# Designing a minibinder for a bacterial SnoaL-like domain-containing protein

Target sequence: MQVPVPGYPSNTGVMMSNPTSAADLLKRSLDTFLAKDMRGWADLCAEDVVAEFPFAPEGSPSRFEGREALYEYLRGYPDLIDVKEIPTLKIYPTDDENTAIAEWSVTGSVLTNGNPYNMRYATFVTFRDGQIINYREYWNPQVFLNALSGQSF

Starting minibinder: SESEEERYERAKEEIKRLIKRYERSDGNPEELEEIRRELEELAGEDGSFRFILQFLLFLIRQRAQ

In silico complex, binder last:
């Protein structure tokens, strides 16, 4: 298992590098998520952020416009899922210096039943002026449903 | 009037209760229908947990068949 998230050296000193790179900002967003600080996560977003969850099951919203709408949507997550660890994280820069992609995972448990929870994500993030303006995240909703229900053991 | 935070806390406790009822139901159709109605009502009152509520509604539909 690749446990360490890659360290980020601070030694390049270039004025263009004073702003945190898209990869660094993406990692910081995952750190706030792991800390269960959903307000802190939302505050990394621009007020007019757009978030998309294309694999949301039928009937669930798959697009949110605005930081506060997104916060309202996600604030309850840590009260249901106790994420304990991000055992894998790979961050890919792109040709757009403001966009980065992460493949990552979480392990933890469902707080209502104690079932193990293991989820993998693909997340596309675009930044403007150090804030998230677009957030698109793919995850398998069947994994979430199975953990909540206790089925599939 | 109930504050936004008070509404959030009430909804949180209701959702936890409904998840436990869902598990205890073990697929019983009458219990699942009762849970479904309560979830629909809660979803109409509070957007904060709509994501989770829609997943629970999906589970109920799957097990009702």
């Amino acid at each position: 298992m690749q446990v360490p998230v890659p360290g980020y050296p601070s030694n390049t000193g270039v004025m263009m590098s004073n702003p945190t790179s898209a990869a660094d900002l993406l990692k910081r967003s995952l750190d706030t998520f792991l800390a269960k600080d959903m307000r802190g996560w939302a505050d990394l977003c621009a007020e007019d952020v757009v978030a998309e969850f294309p694999f949301a099951p039928e009937g669930s919203p798959s697009r949110f416009e605005g930081r506060e709408a997104l916060y309202e949507y996600l604030r309850g997550y840590p009260d249901l899922i106790d994420v304990k660890e991000i055992p894998t994280l790979k961050i890919y820069p792109t040709d757009d210096e403001n966009t980065a992609i992460a493949e990552w995972s979480v392990t933890g448990s469902v707080l209502t039943n104690g079932n193990p929870y293991n989820m993998r994500y693909a997340t596309f993030v675009t930044f403007r002026d150090g804030q998230i303006i677009n957030y698109r995240e793919y995850w398998n909703p069947q994994v979430f449903l199975n953990a909540l229900s206790g089925q599939s053991f | 009037s109930e504050s936004e935070e008070e509404r959030y806390e009430r909804a949180k406790e209701e959702i936890k209760r409904l998840i436990k009822r869902y598990e205890r139901s073990d697929g019983n159709p009458e219990e699942l229908e009762e849970i479904r109605r309560e979830l629909e009502e809660l979803a109409g009152e509070d957007g904060s947990f709509r994501f989770i509520l829609q997943f629970l509604l999906f589970l109920i539909r799957q097990r009702a068949q």

All structures here are models, and the effects on binding are estimated from them without any experimental test.

## The binder's first and third helices

What does E23Q, in the binder's first helix, do to the starting design?

Predicted binding is essentially unchanged, and the mutation is set aside. Glutamine removes a negative charge while keeping a similar shape, but neither version settles reliably on the target.

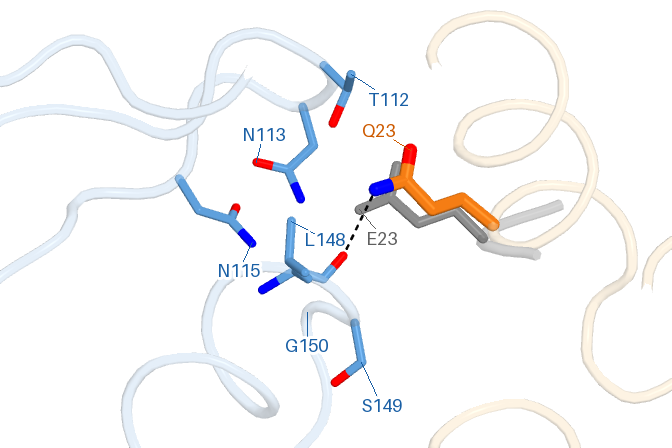
E23Q near target T112, N113 and L148, with the old side chain gray, the new one orange and target residues blue. Each close-up shows one of several predicted models, with close polar atoms joined by dashes; the discussion ignores those that don't recur across predictions.

How does R50V+F51S+F58W+R63T, all in helix 3, compare?

The calculation rates it about level with the start, which remains the working design. The binder's placement is still uncertain, so the tie says little about these positions.

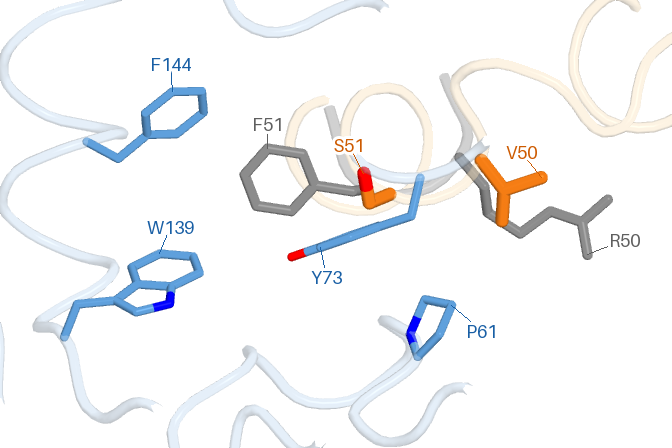
F51S and R50V with target P61, Y73, W139 and F144.

What follows from Y8G+E23L in helix 1?

This variant is a poorer predicted binder and is dropped. Glycine tends to destabilize helices, and leucine cannot hydrogen-bond through its side chain, but there are no dependable contacts to explain the result.

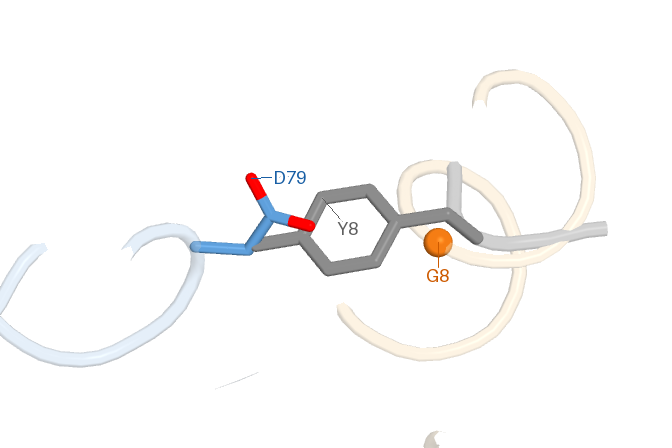
Y8G near target D79, with the old binder laid onto the new pose.

And if the pair is Y22F+E23Q?

The modelled interaction gets stronger, and this becomes the working design. The binder now has a well-defined position: F22 rests against target S149, while Q23 hydrogen-bonds to target T112 and the L148 backbone and lies against N113, L148 and S149. Since E23Q alone made no difference, removing the tyrosine hydroxyl appears to matter, either by itself or together with the glutamine.

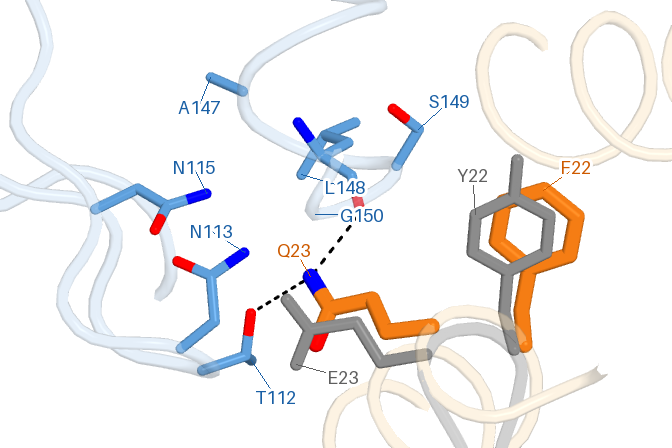
Y22F+E23Q among target T112, N113, L148 and S149.

## Nonpolar packing and its polar borders

How does the binder respond to K20F+I52V?

The calculation disfavors the pair, and it is discarded. Binder K20 lay against target T112, and I52 against L80 and F144; the variant has no reliable placement. A shorter valine may underfill that nonpolar patch, or the rigid ring at position 20 may fit badly.

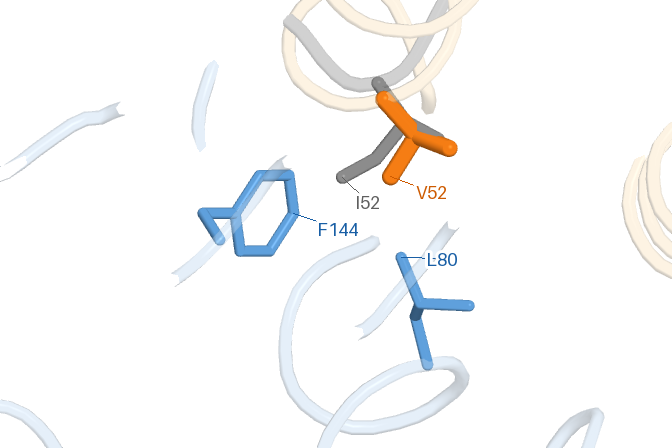
I52V beside target L80 and F144.

What about L59F in helix 3?

It makes little predicted difference, so leucine stays. The phenylalanine keeps the contact with target L145 but gives up L148. Elsewhere, binder R63 reaches target F153 and binder F58 leaves L145, so the gains and losses may cancel.

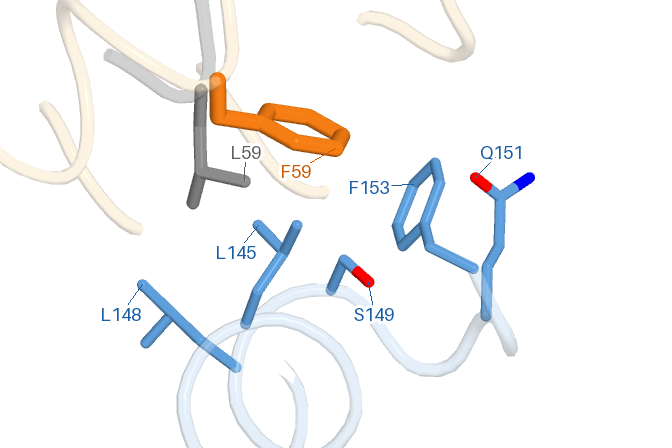
L59F with target L145, L148 and F153.

What is the effect of F51E, in the same helix?

The modelled interaction weakens, and the mutation is rejected. Binder F51 sat against the target's aromatic Y73, W139 and F144, whereas with glutamate no clear binding arrangement emerges. Replacing a ring with a charge probably sacrifices packing and makes this spot costly to shield from water.

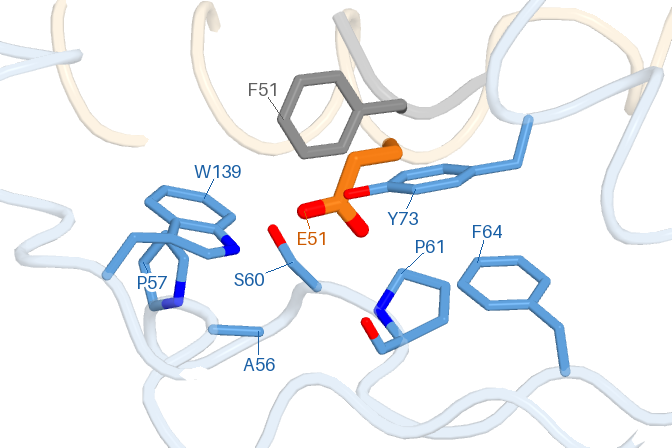
F51E near target P57, Y73 and W139.

Where does Y8D+Q54R leave the design?

It is a poorer predicted binder, with an uncertain pose, and is not kept. Binder Y8 lay along target R75 and hydrogen-bonded to its backbone and to D79, while Q54 touched target S60 and P61. Aspartate is much shorter than tyrosine and could repel D79, though the arginine may also contribute.

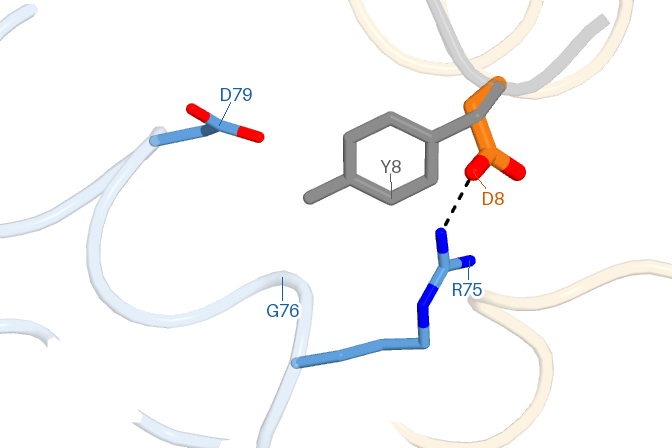
Y8D with target R75, G76 and D79.

How does Y8R+K20V fare?

This pair is disfavored by the calculation and is left behind. With the pose no longer defined, binder Y8's bonds and K20's contact with target T112 have no clear replacements. Arginine could pair with target D79 but would also approach the positive R75. Glycine, aspartate and arginine at position 8 all appear in disfavored variants, suggesting that tyrosine suits the site, although none was tried alone.

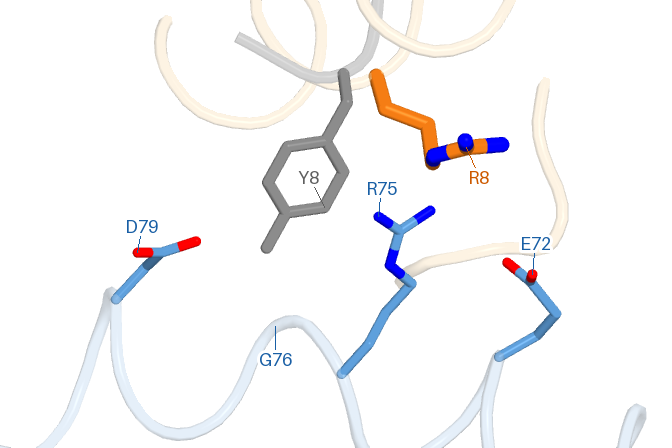
Y8R near target E72, R75 and D79.

## Helix 3 beside target L145

What happens with F55M?

The calculation favors it, and methionine enters the working design. It retains the ring's contacts with target P57, F144 and L145 but loses W139, and binder F58 comes away from P57. Added contacts therefore cannot explain the gain; a flexible nonpolar chain may simply fit this space more comfortably.

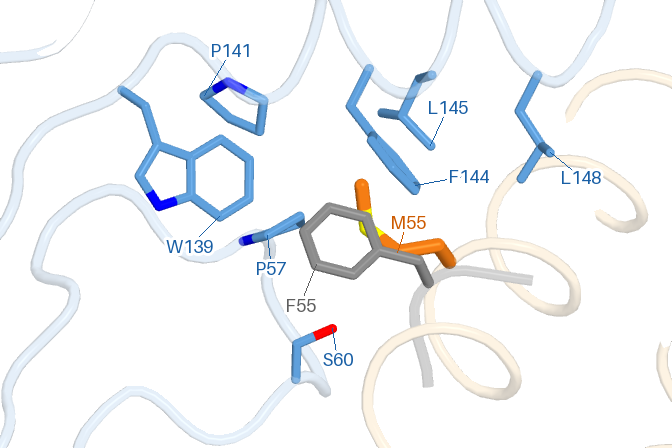
F55M among target P57, W139, F144 and L145.

What does F58T+Q62R bring?

The result is a better predicted binder, and both mutations are carried forward. The smaller T58 still touches target L145. Binder Q62 had no lasting partner, whereas the longer R62 hydrogen-bonds to target Q142. That bond is a plausible source of the gain, but reduced bulk at position 58 could help too.

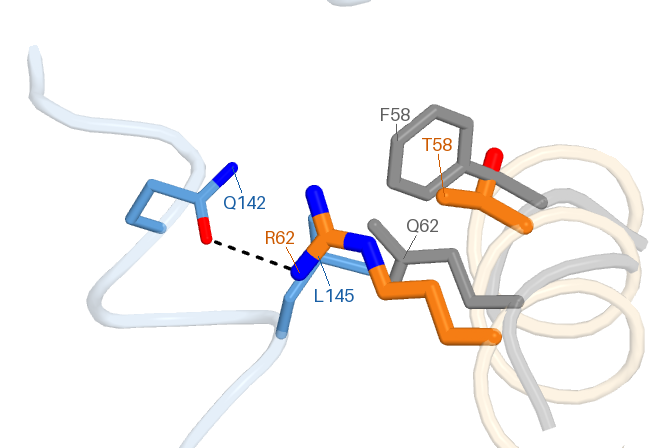
F58T+Q62R with target Q142 and L145.

## Charged and polar sites around the interface

What comes of E5G+K12E in helix 1?

The modelled interaction gets much weaker, the pose becomes unreliable, and the pair is abandoned. Binder E5 made no consistent contact, but K12 lay against target D79 and formed a salt bridge with it. Reversing that charge probably turns attraction into repulsion, and glycine may loosen the helix as well.

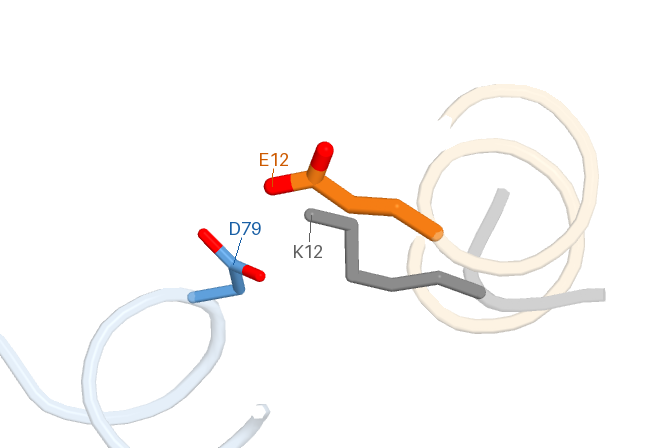
K12E beside target D79.

How does the calculation treat K16I+I19V+K20R+Q54D?

It favors the variant, and all four mutations join the working design. Binder K16 only grazed target D79 and T112, while I16 settles against T112; V19 and R20 keep their predecessors' contacts with that threonine. D54 trades contact with target G59 for a hydrogen bond to Y73 and stays against S60.

Elsewhere, binder Y8 gains a hydrogen bond to target D79, S48 forms a backbone-to-backbone bond with G76, and F49 meets G76, although binder I52 slips off F144. The binder seems to reseat slightly, and no single mutation can take the credit.

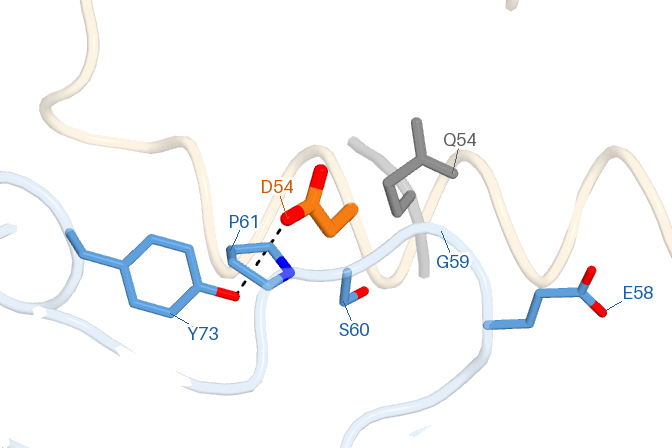
Q54D near target G59, S60 and Y73.

What does E5A do on its own?

It yields a better predicted binder and is retained. The glutamate only brushed target R75, and alanine has no regular partner, while binder M55 now reaches target W139. The local contacts do not account for the gain, but alanine's preference for helices may steady helix 1.

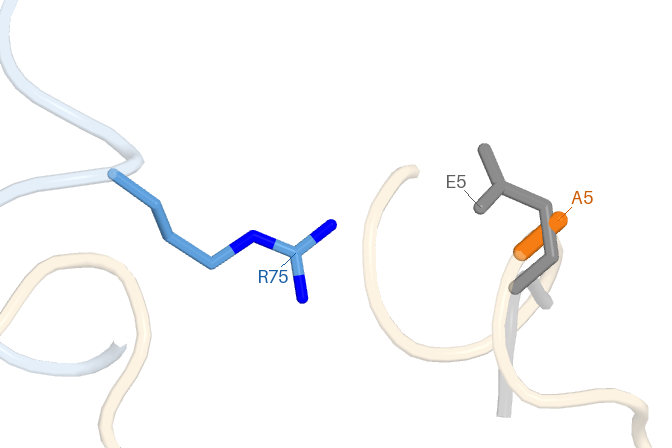
E5A near target R75.

What is the outcome of K12P+F51L?

The calculation strongly disfavors it, so the working design stands. The variant has no trustworthy pose. Proline removes binder K12's salt bridge with target D79 and is likely to distort helix 1. Leucine, though nonpolar, may not replace F51's ring against target Y73, Y77, W139 and F144. Either change could be responsible.

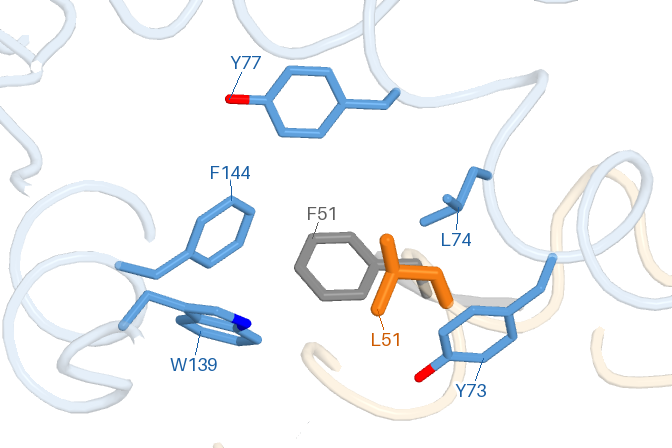
F51L with target Y73, Y77, W139 and F144, the variant laid onto the earlier design's pose.

How about Q23F+I52K?

This is a far poorer predicted binder, lacking a settled pose, and it goes no further. Phenylalanine cannot make binder Q23's hydrogen bonds to target T112 and the L148 backbone. Lysine brings a charge to where I52 met target L80 and F144. Both sites probably lose suitable chemistry, but their effects cannot be separated.

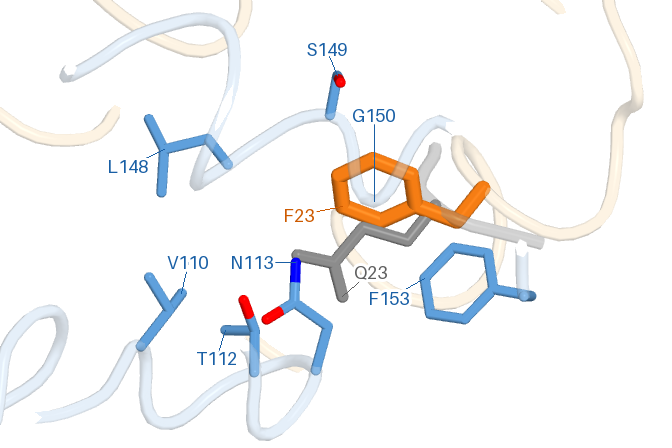
Q23F among target T112, N113 and L148.

What results from P29R+R50S?

The modelled interaction strengthens, and both mutations are adopted. Position 29, in binder helix 2, has no persistent target contact before or after. S50 touches target Y73 as R50 did, while binder D54 gains packing against Y73 and T58 against P57. The smaller serine may let helix 3 sit closer, though an indirect effect of replacing the proline is also possible.

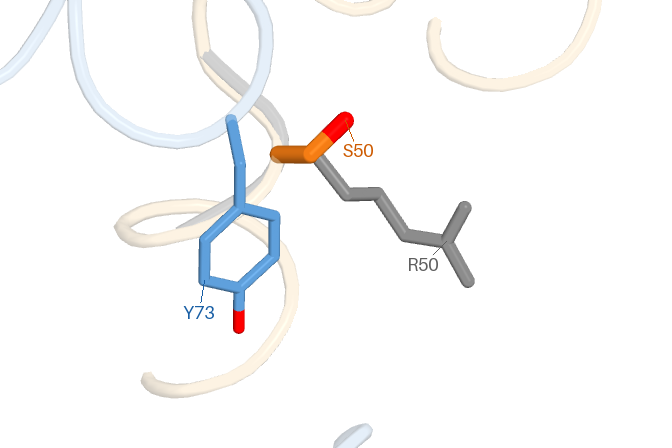
R50S beside target Y73.

## What this target wants from a binder

The best design carries E5A+K16I+I19V+K20R+Y22F+Q23 changes in helix 1, with Q23 coming from E23Q, plus P29R in helix 2 and R50S+Q54D+F55M+F58T+Q62R in helix 3. It is a far better predicted binder than the start, and its interface is modelled with confidence.

Final sequence: SESEAERYERAKEEIIRLVRRFQRSDGNREELEEIRRELEELAGEDGSFSFILDMLLTLIRRRAQ

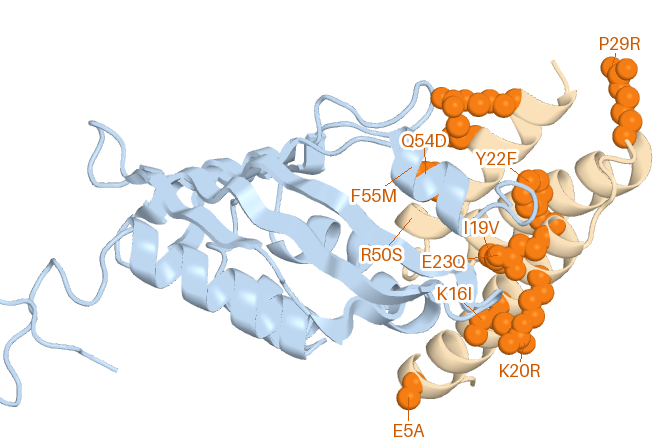
The final complex, with the target pale blue, the binder pale orange and side chains that differ from the start as orange spheres.

The predictions favor a nonpolar center on binder helix 3: an aromatic F51 against target Y73, Y77, W139 and F144, I52 against L80 and F144, a flexible M55 among P57, W139, F144 and L145, and leucine or phenylalanine at 59 beside L145. Around it, the favored design uses small side chains at binder positions 50 and 58, and hydrogen bonds from D54 to target Y73 and from R62 to target Q142.

On helix 1, the predictions favor Y8 and a positive K12 facing target D79, F22 against target S149, and a polar Q23 bonding to target T112 and the L148 backbone. Binder E4 also forms a salt bridge with target R75, and I16 ends up against L80. Many of these preferences are inferred from combined mutations and remain tentative.

The calculations argue against a negative charge at binder position 51. Less directly, they discourage a charge at 52, acidic residues facing target D79, bulky nonpolar replacements for Q23, and glycine or proline within helix 1.